Substitutions in a nanobody directed at a bacterial PpiC domain

The starting design was a 113-residue nanobody (the binder), modelled against a bacterial PpiC domain-containing protein (the target). Residues are numbered sequentially along each chain, without an antibody scheme.

Target: MTMKNEPDHIQVQHILIAFSGSLPGQPVKRNQEQARALAYDLLKQAQEGADFDALVRNYTDDQAPGIYGMSNLGVSPARGEYPRNQMVAAFGDTGFPLEVGQVGIADYDPRTSPYGWHIVKRLK

Starting design: QVQLQESGGGLVQAGGSLRLSCAASGNDISNQLMGWYRQAPGKEREFVAAINWRDTTNYADSVKGRFTISRDNAKNTVYLQMNSLKPEDTAVYYCASIMINYWGQGTQVTVSS

The two are predicted to dock like this:
Amino acid sequence: MTMKNEPDHIQVQHILIAFSGSLPGQPVKRNQEQARALAYDLLKQAQEGADFDALVRNYTDDQAPGIYGMSNLGVSPARGEYPRNQMVAAFGDTGFPLEVGQVGIADYDPRTSPYGWHIVKRLK
Amino acid sequence: QVQLQESGGGLVQAGGSLRLSCAASGNDISNQLMGWYRQAPGKEREFVAAINWRDTTNYADSVKGRFTISRDNAKNTVYLQMNSLKPEDTAVYYCASIMINYWGQGTQVTVSS
């Protein structure tokens, strides 16, 4: 196998920035363009060292603290982890390549990130 | 393993009530965006109700005023109280943890006229 070595298990924390109609049953008012702008502003703040826990609590359309454990493809999940291929692809596709402490972003995509933008920090 | 298990479905007369339960195991759902969906034979699955981490609730227009979603964090369980049931409410009802796309097996609700 010549693929990059990804870890078998990670823990990520994320901020979801949804837009009107993207998240079932949630009354998000921002449009898609506003969501993208906010998401990239938050990415910049996080990469510049802002308190990520605070950003999650103040901005997420998911839940605080927004922490998810994942097992990689073909790896048995540990207690409390989700298999990567069961989650929205944005989580794993962004999270597994990150170094611990790094922050990345998943752009909205109807197939791989259908709820909006995710700002993702790898915790472990 | 994370599991969501629905219960409380059954046969009920129009105008009646049912309370569905969704018990989670292997995962704490107390902070998660949880929802109820339903699917009638030959139809697309449709959104029914959701509850977020701040206990803010939202409903499909077809069920507003009749259905109530709630949660009991001590029991790791989400509920759907269904009142004033109509034959068009007949469906399999699914509980979901929306962000992780994890679904229960479903519970049948049948409303007879």

The binder's CDR3 lay across a largely hydrophobic patch, with M99 against target H14, L16, D62, F91 and Y115, and I100 against target Y68, Y82 and M87. In CDR1, N27 and Q32 hydrogen-bonded to target Y82, and N31 to the backbone of target A64. Binder L33, Y37, F47 and N58 met the target loop running from L23 to P27.

Each variant was compared with the best design so far, termed the parent. All structures were predicted, and every effect came from comparing computed interfaces, not from measurement.

1. With I100H in CDR3, the modelled interface deteriorated sharply. The isoleucine had packed against target Y68, Y82 and M87, whereas the histidine variant could not be placed reliably. A polar ring was probably a poor match for this hydrophobic site.

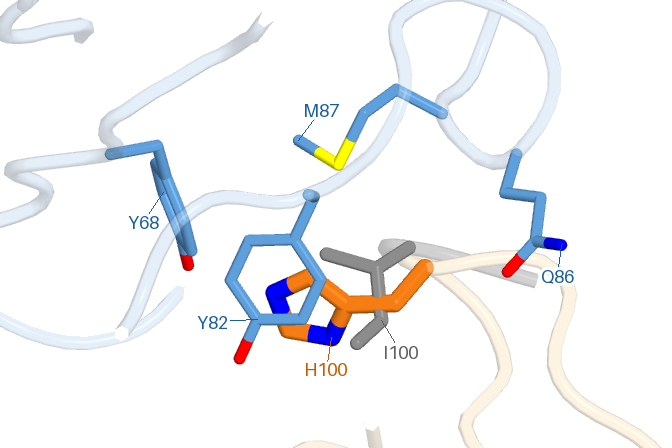
I100H beside target Y68, Y82 and M87, with the old side chain in gray, the new one in orange and target residues in blue. Only one of the repeated predictions is pictured each time, with dashes for its possible hydrogen bonds; only those that persist from model to model count as bonds in the text.

2. N31R+N101T+Y102W was computed to be unfavorable. In CDR1, R31 touched target Q63 but lacked the asparagine's hydrogen bond to the target A64 backbone. In CDR3, T101 gained a bond to the target Q86 backbone, and W102 kept the tyrosine's contact with that residue. Binder N27 lost its bond to target Y82, but no single substitution could be blamed.

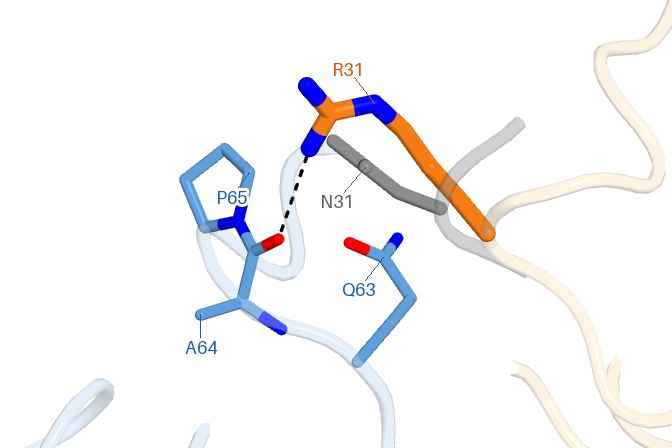
N31R with target Q63, A64 and P65.

3. The calculation disfavored N58D+I100M. In CDR2, D58 kept the hydrogen bond to the target G25 backbone but lost contact with target P27. M100 retained the isoleucine's partners and also reached target F91, so a longer reach did not ensure a better result.

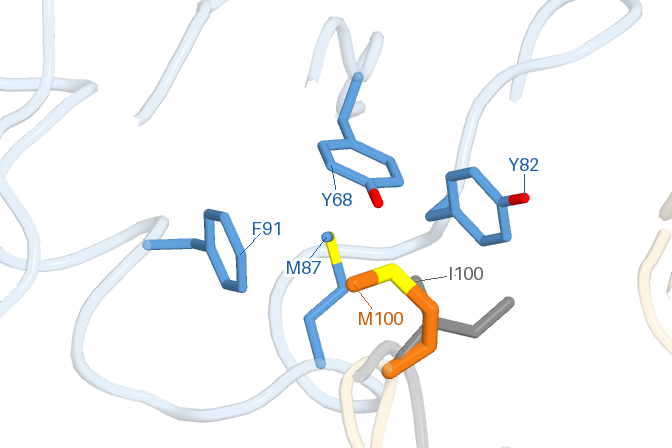
I100M among target Y68, Y82, M87 and F91.

4. N31F+T56I+M99F was strongly disfavored, and no dependable pose emerged. Binder T56, in CDR2, had made no consistent contact, whereas N31 and M99 had both engaged the target. Removing the polar side chain at 31 or forcing a rigid ring into the methionine's site could each have been responsible.

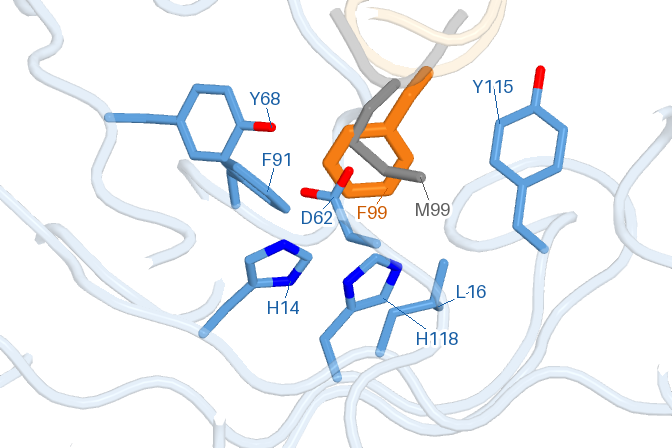
M99F amid target H14, L16, D62, F91 and Y115.

5. For N31L+I100Y, the result was highly unfavorable, with the binder's placement left uncertain. Leucine has no side-chain group to hydrogen-bond with target A64, and tyrosine may have been too bulky between target Y68, Y82 and M87. These effects were not separated.

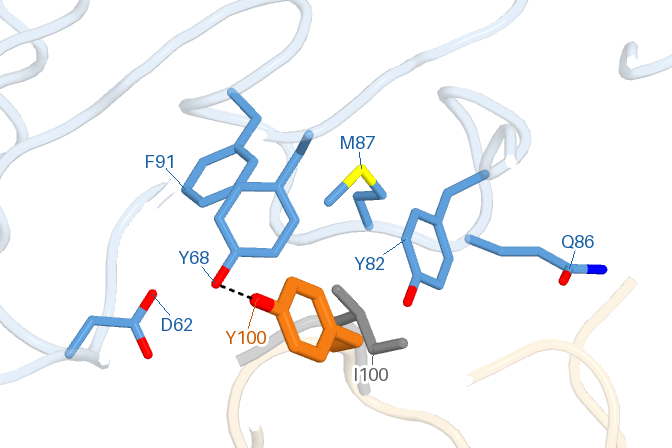
I100Y near target Y68, Y82 and M87.

6. A50E, in CDR2, made the modelled interface deteriorate. The alanine had only grazed target P24 and Q26. Glutamate packed against Q26, while binder L33 lost its contacts with target L23 and Q26, suggesting that the larger, charged side chain disturbed the packing along this loop.

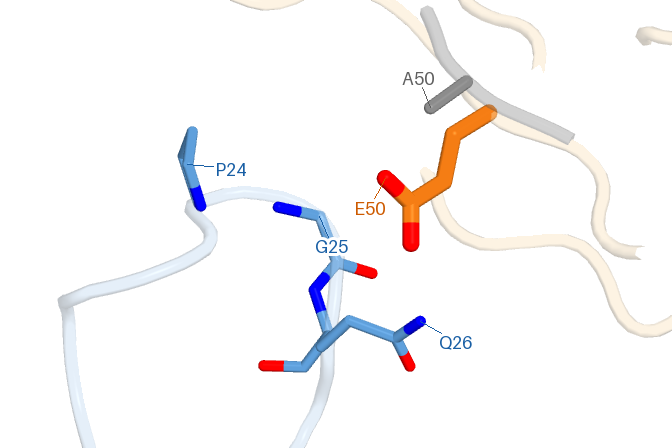
A50E beside target P24, G25 and Q26.

7. On its own, N58D was computed to be favorable and became the parent. Aspartate kept the bond to the target G25 backbone and gave up target P27, which hardly explained the gain. Elsewhere, binder A50 met target P24, W53 met target D62, and N101 bonded to the target Q86 backbone, although other contacts were lost. The comparison pointed to I100M as the liability in variant 3.

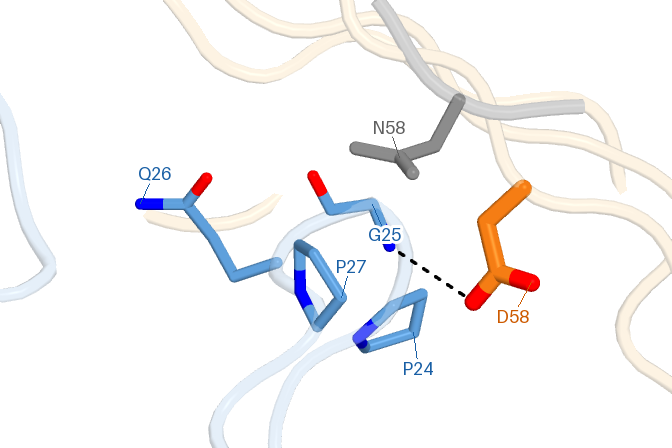
N58D along the target loop from P24 to P27.

8. N31R+D58N+I98L was disfavored relative to the new parent. R31 hydrogen-bonded to the target A64 backbone, where the parent's asparagine had only brushed target Q63. In CDR3, L98 added target P24 to the existing contact with target Y115. N58 still touched target G25 but lacked the hydrogen bond, a loss that may have offset these gains.

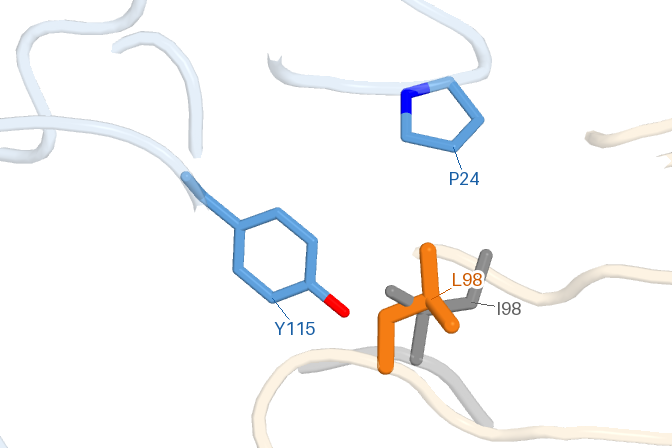
I98L with target P24 and Y115.

9. With N31R+Q32L+I100V, the modelled interface improved, and all three substitutions were carried forward. R31 replaced a marginal contact with packing on target Q63 and P65 and a bond to the target A64 backbone. L32 in CDR1, like the glutamine before it, made only light contact. V100 kept target Y68, Y82 and M87 with a smaller branched side chain. Since N31R had appeared in two disfavored variants, any benefit from it probably depended on its companions.

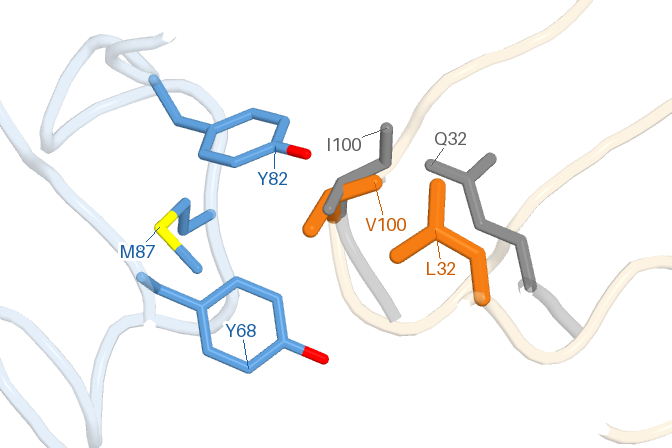
I100V and Q32L with target Y68, Y82 and M87.

10. W53Y+V100M was computed to be very unfavorable. In CDR2, the smaller ring of Y53 retained target Q63 but lost A64. M100 kept only target Y82 of the valine's three partners. Both positions thus lost packing, which new backbone bonds from binder M99 and N101 evidently did not offset.

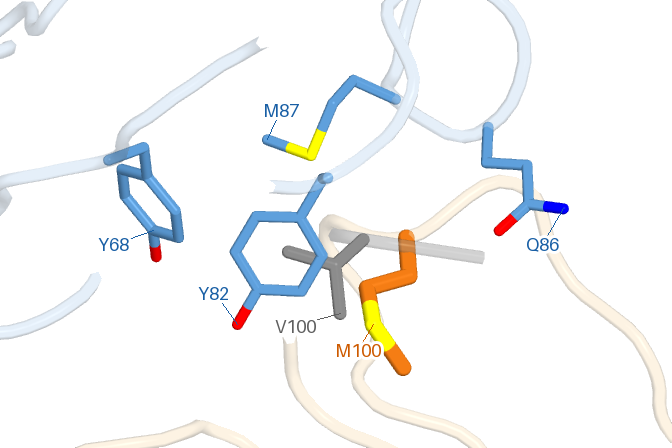
V100M near target Y68, Y82 and M87.

11. The modelled interface deteriorated markedly with V100M+Y102Q. Here M100 kept all of the valine's partners and added target F91, while Q102 held target Y82 but lost the tyrosine's contact with target Q86. Methionine at 100 had now accompanied three setbacks, perhaps because a flexible chain suited the site less well than a compact, branched one.

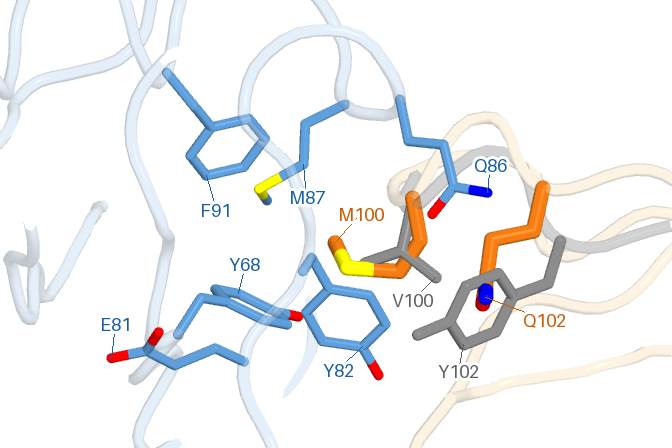
V100M and Y102Q with target Y68, Y82, Q86, M87 and F91.

12. L32I+A50I+Y102F was heavily disfavored and yielded no trustworthy pose. In the parent, binder L32 and A50 had only skimmed the target, while Y102 lay against target Y82 and Q86. Crowding at position 50 would agree with variant 6, but the altered branching at 32 or the missing hydroxyl at 102 could also have mattered.

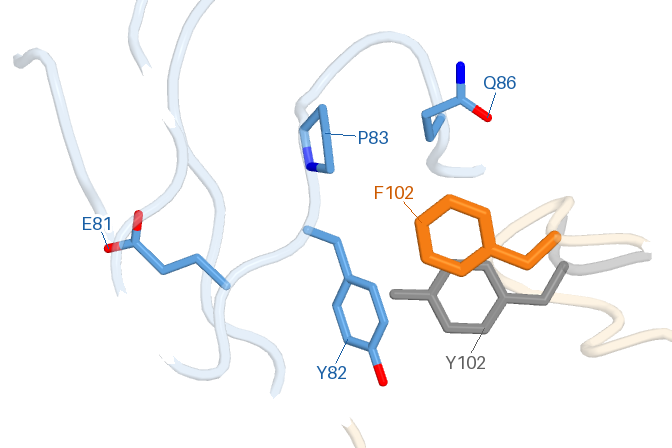
Y102F beside target Y82 and Q86.

13. The single substitution R31Q proved strongly unfavorable in the calculation. Arginine had packed on target Q63 and P65 and bonded to the target A64 backbone, whereas glutamine scarcely reached Q63. In this parent, the length of arginine and its hydrogen-bond donors appeared important for holding that loop.

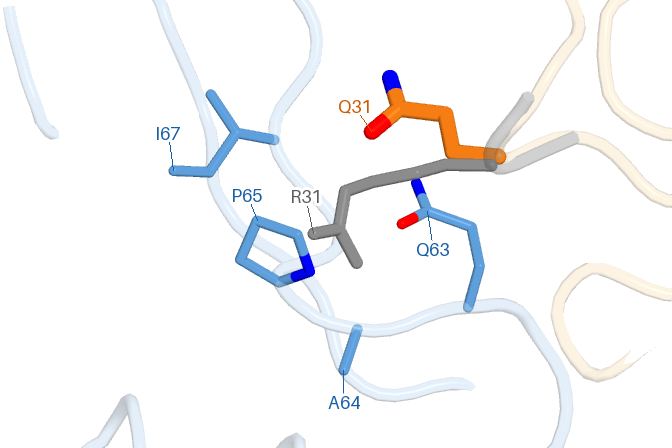
R31Q with target Q63, A64 and P65.

14. The calculation favored D58N+I98L, which became the parent. N58 restored the bond to the target G25 backbone that the parent's aspartate had lost. L98 kept target P24 and Y115 but gave up L23. Binder L32 now packed on target Y68, and M99 formed a backbone-to-backbone bond with target V88. This sequence differed from variant 8 only by Q32L+I100V, so those two substitutions together accounted for its better standing.

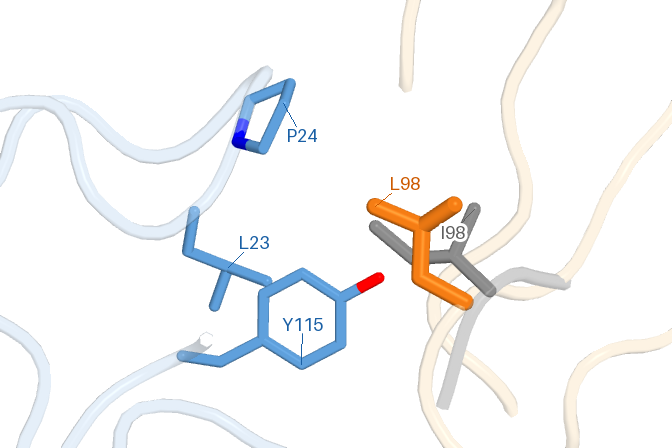
I98L among target L23, P24 and Y115.

15. M99T caused a large deterioration of the modelled interface. Threonine kept target L16 and D62, hydrogen-bonded to the latter and touched target L23, but lost target F91, Y115 and the backbone bond to V88. A new polar contact apparently could not replace the methionine's long hydrophobic reach.

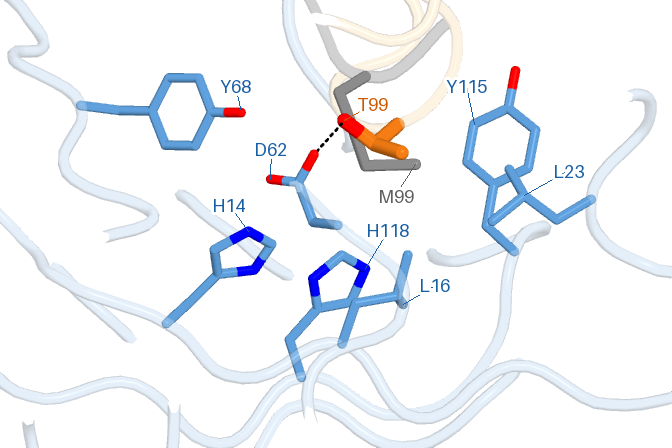
M99T near target L16, L23, D62 and Y115.

16. N27F+R31Q+Y102Q was computed to be much less favorable than the parent. F27 stayed against target Y82 but lost the asparagine's bond to the target G80 backbone. Q31 gave up the bond to target A64, and Q102 retained only a faint contact with target Q86. Variant 13 suggested that R31Q alone could explain much of the decline.

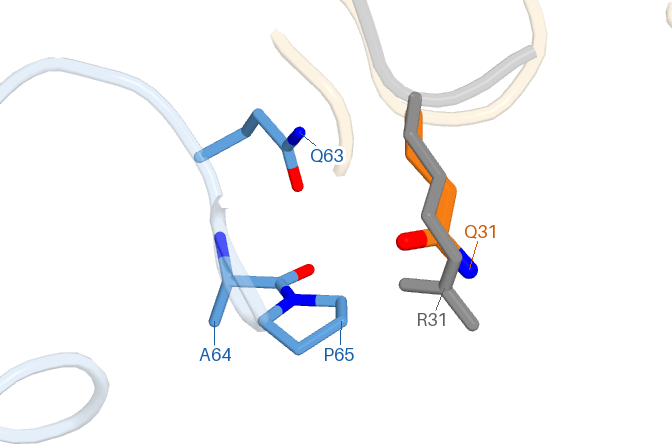
R31Q beside target Q63, A64 and P65.

The best design overall was variant 14, which differed from the start by N31R+Q32L+I98L+I100V. Its interface was predicted with confidence and was computed to be far more favorable than the starting one.

Final design: QVQLQESGGGLVQAGGSLRLSCAASGNDISRLLMGWYRQAPGKEREFVAAINWRDTTNYADSVKGRFTISRDNAKNTVYLQMNSLKPEDTAVYYCASLMVNYWGQGTQVTVSS

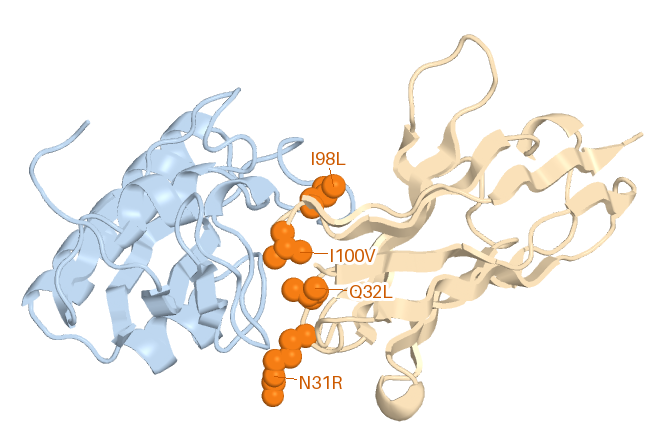
The final complex, with the target in pale blue, the binder in pale orange and the side chains that differ from the start as orange spheres.

The predictions favored a hydrophobic CDR3 core: methionine at binder position 99, reaching target L16, F91 and Y115, and a compact branched residue at 100, against target Y68 and Y82. Leucines at 32 and 98 accompanied this core, although neither was tested alone. Around it, the favored design bonded to the target backbone through N27, N58, N101 and especially R31, whose long side chain held the loop at target A64. Aromatic residues at binder 53 and 102 covered the edges, although their replacements were tested only in combination, and the choice of asparagine or aspartate at 58 appeared to depend on context. The calculations argued against threonine at 99, histidine or methionine at 100, glutamine at 31 and glutamate at 50, and less conclusively against aromatic rings at 99 or 100 and added bulk at 50.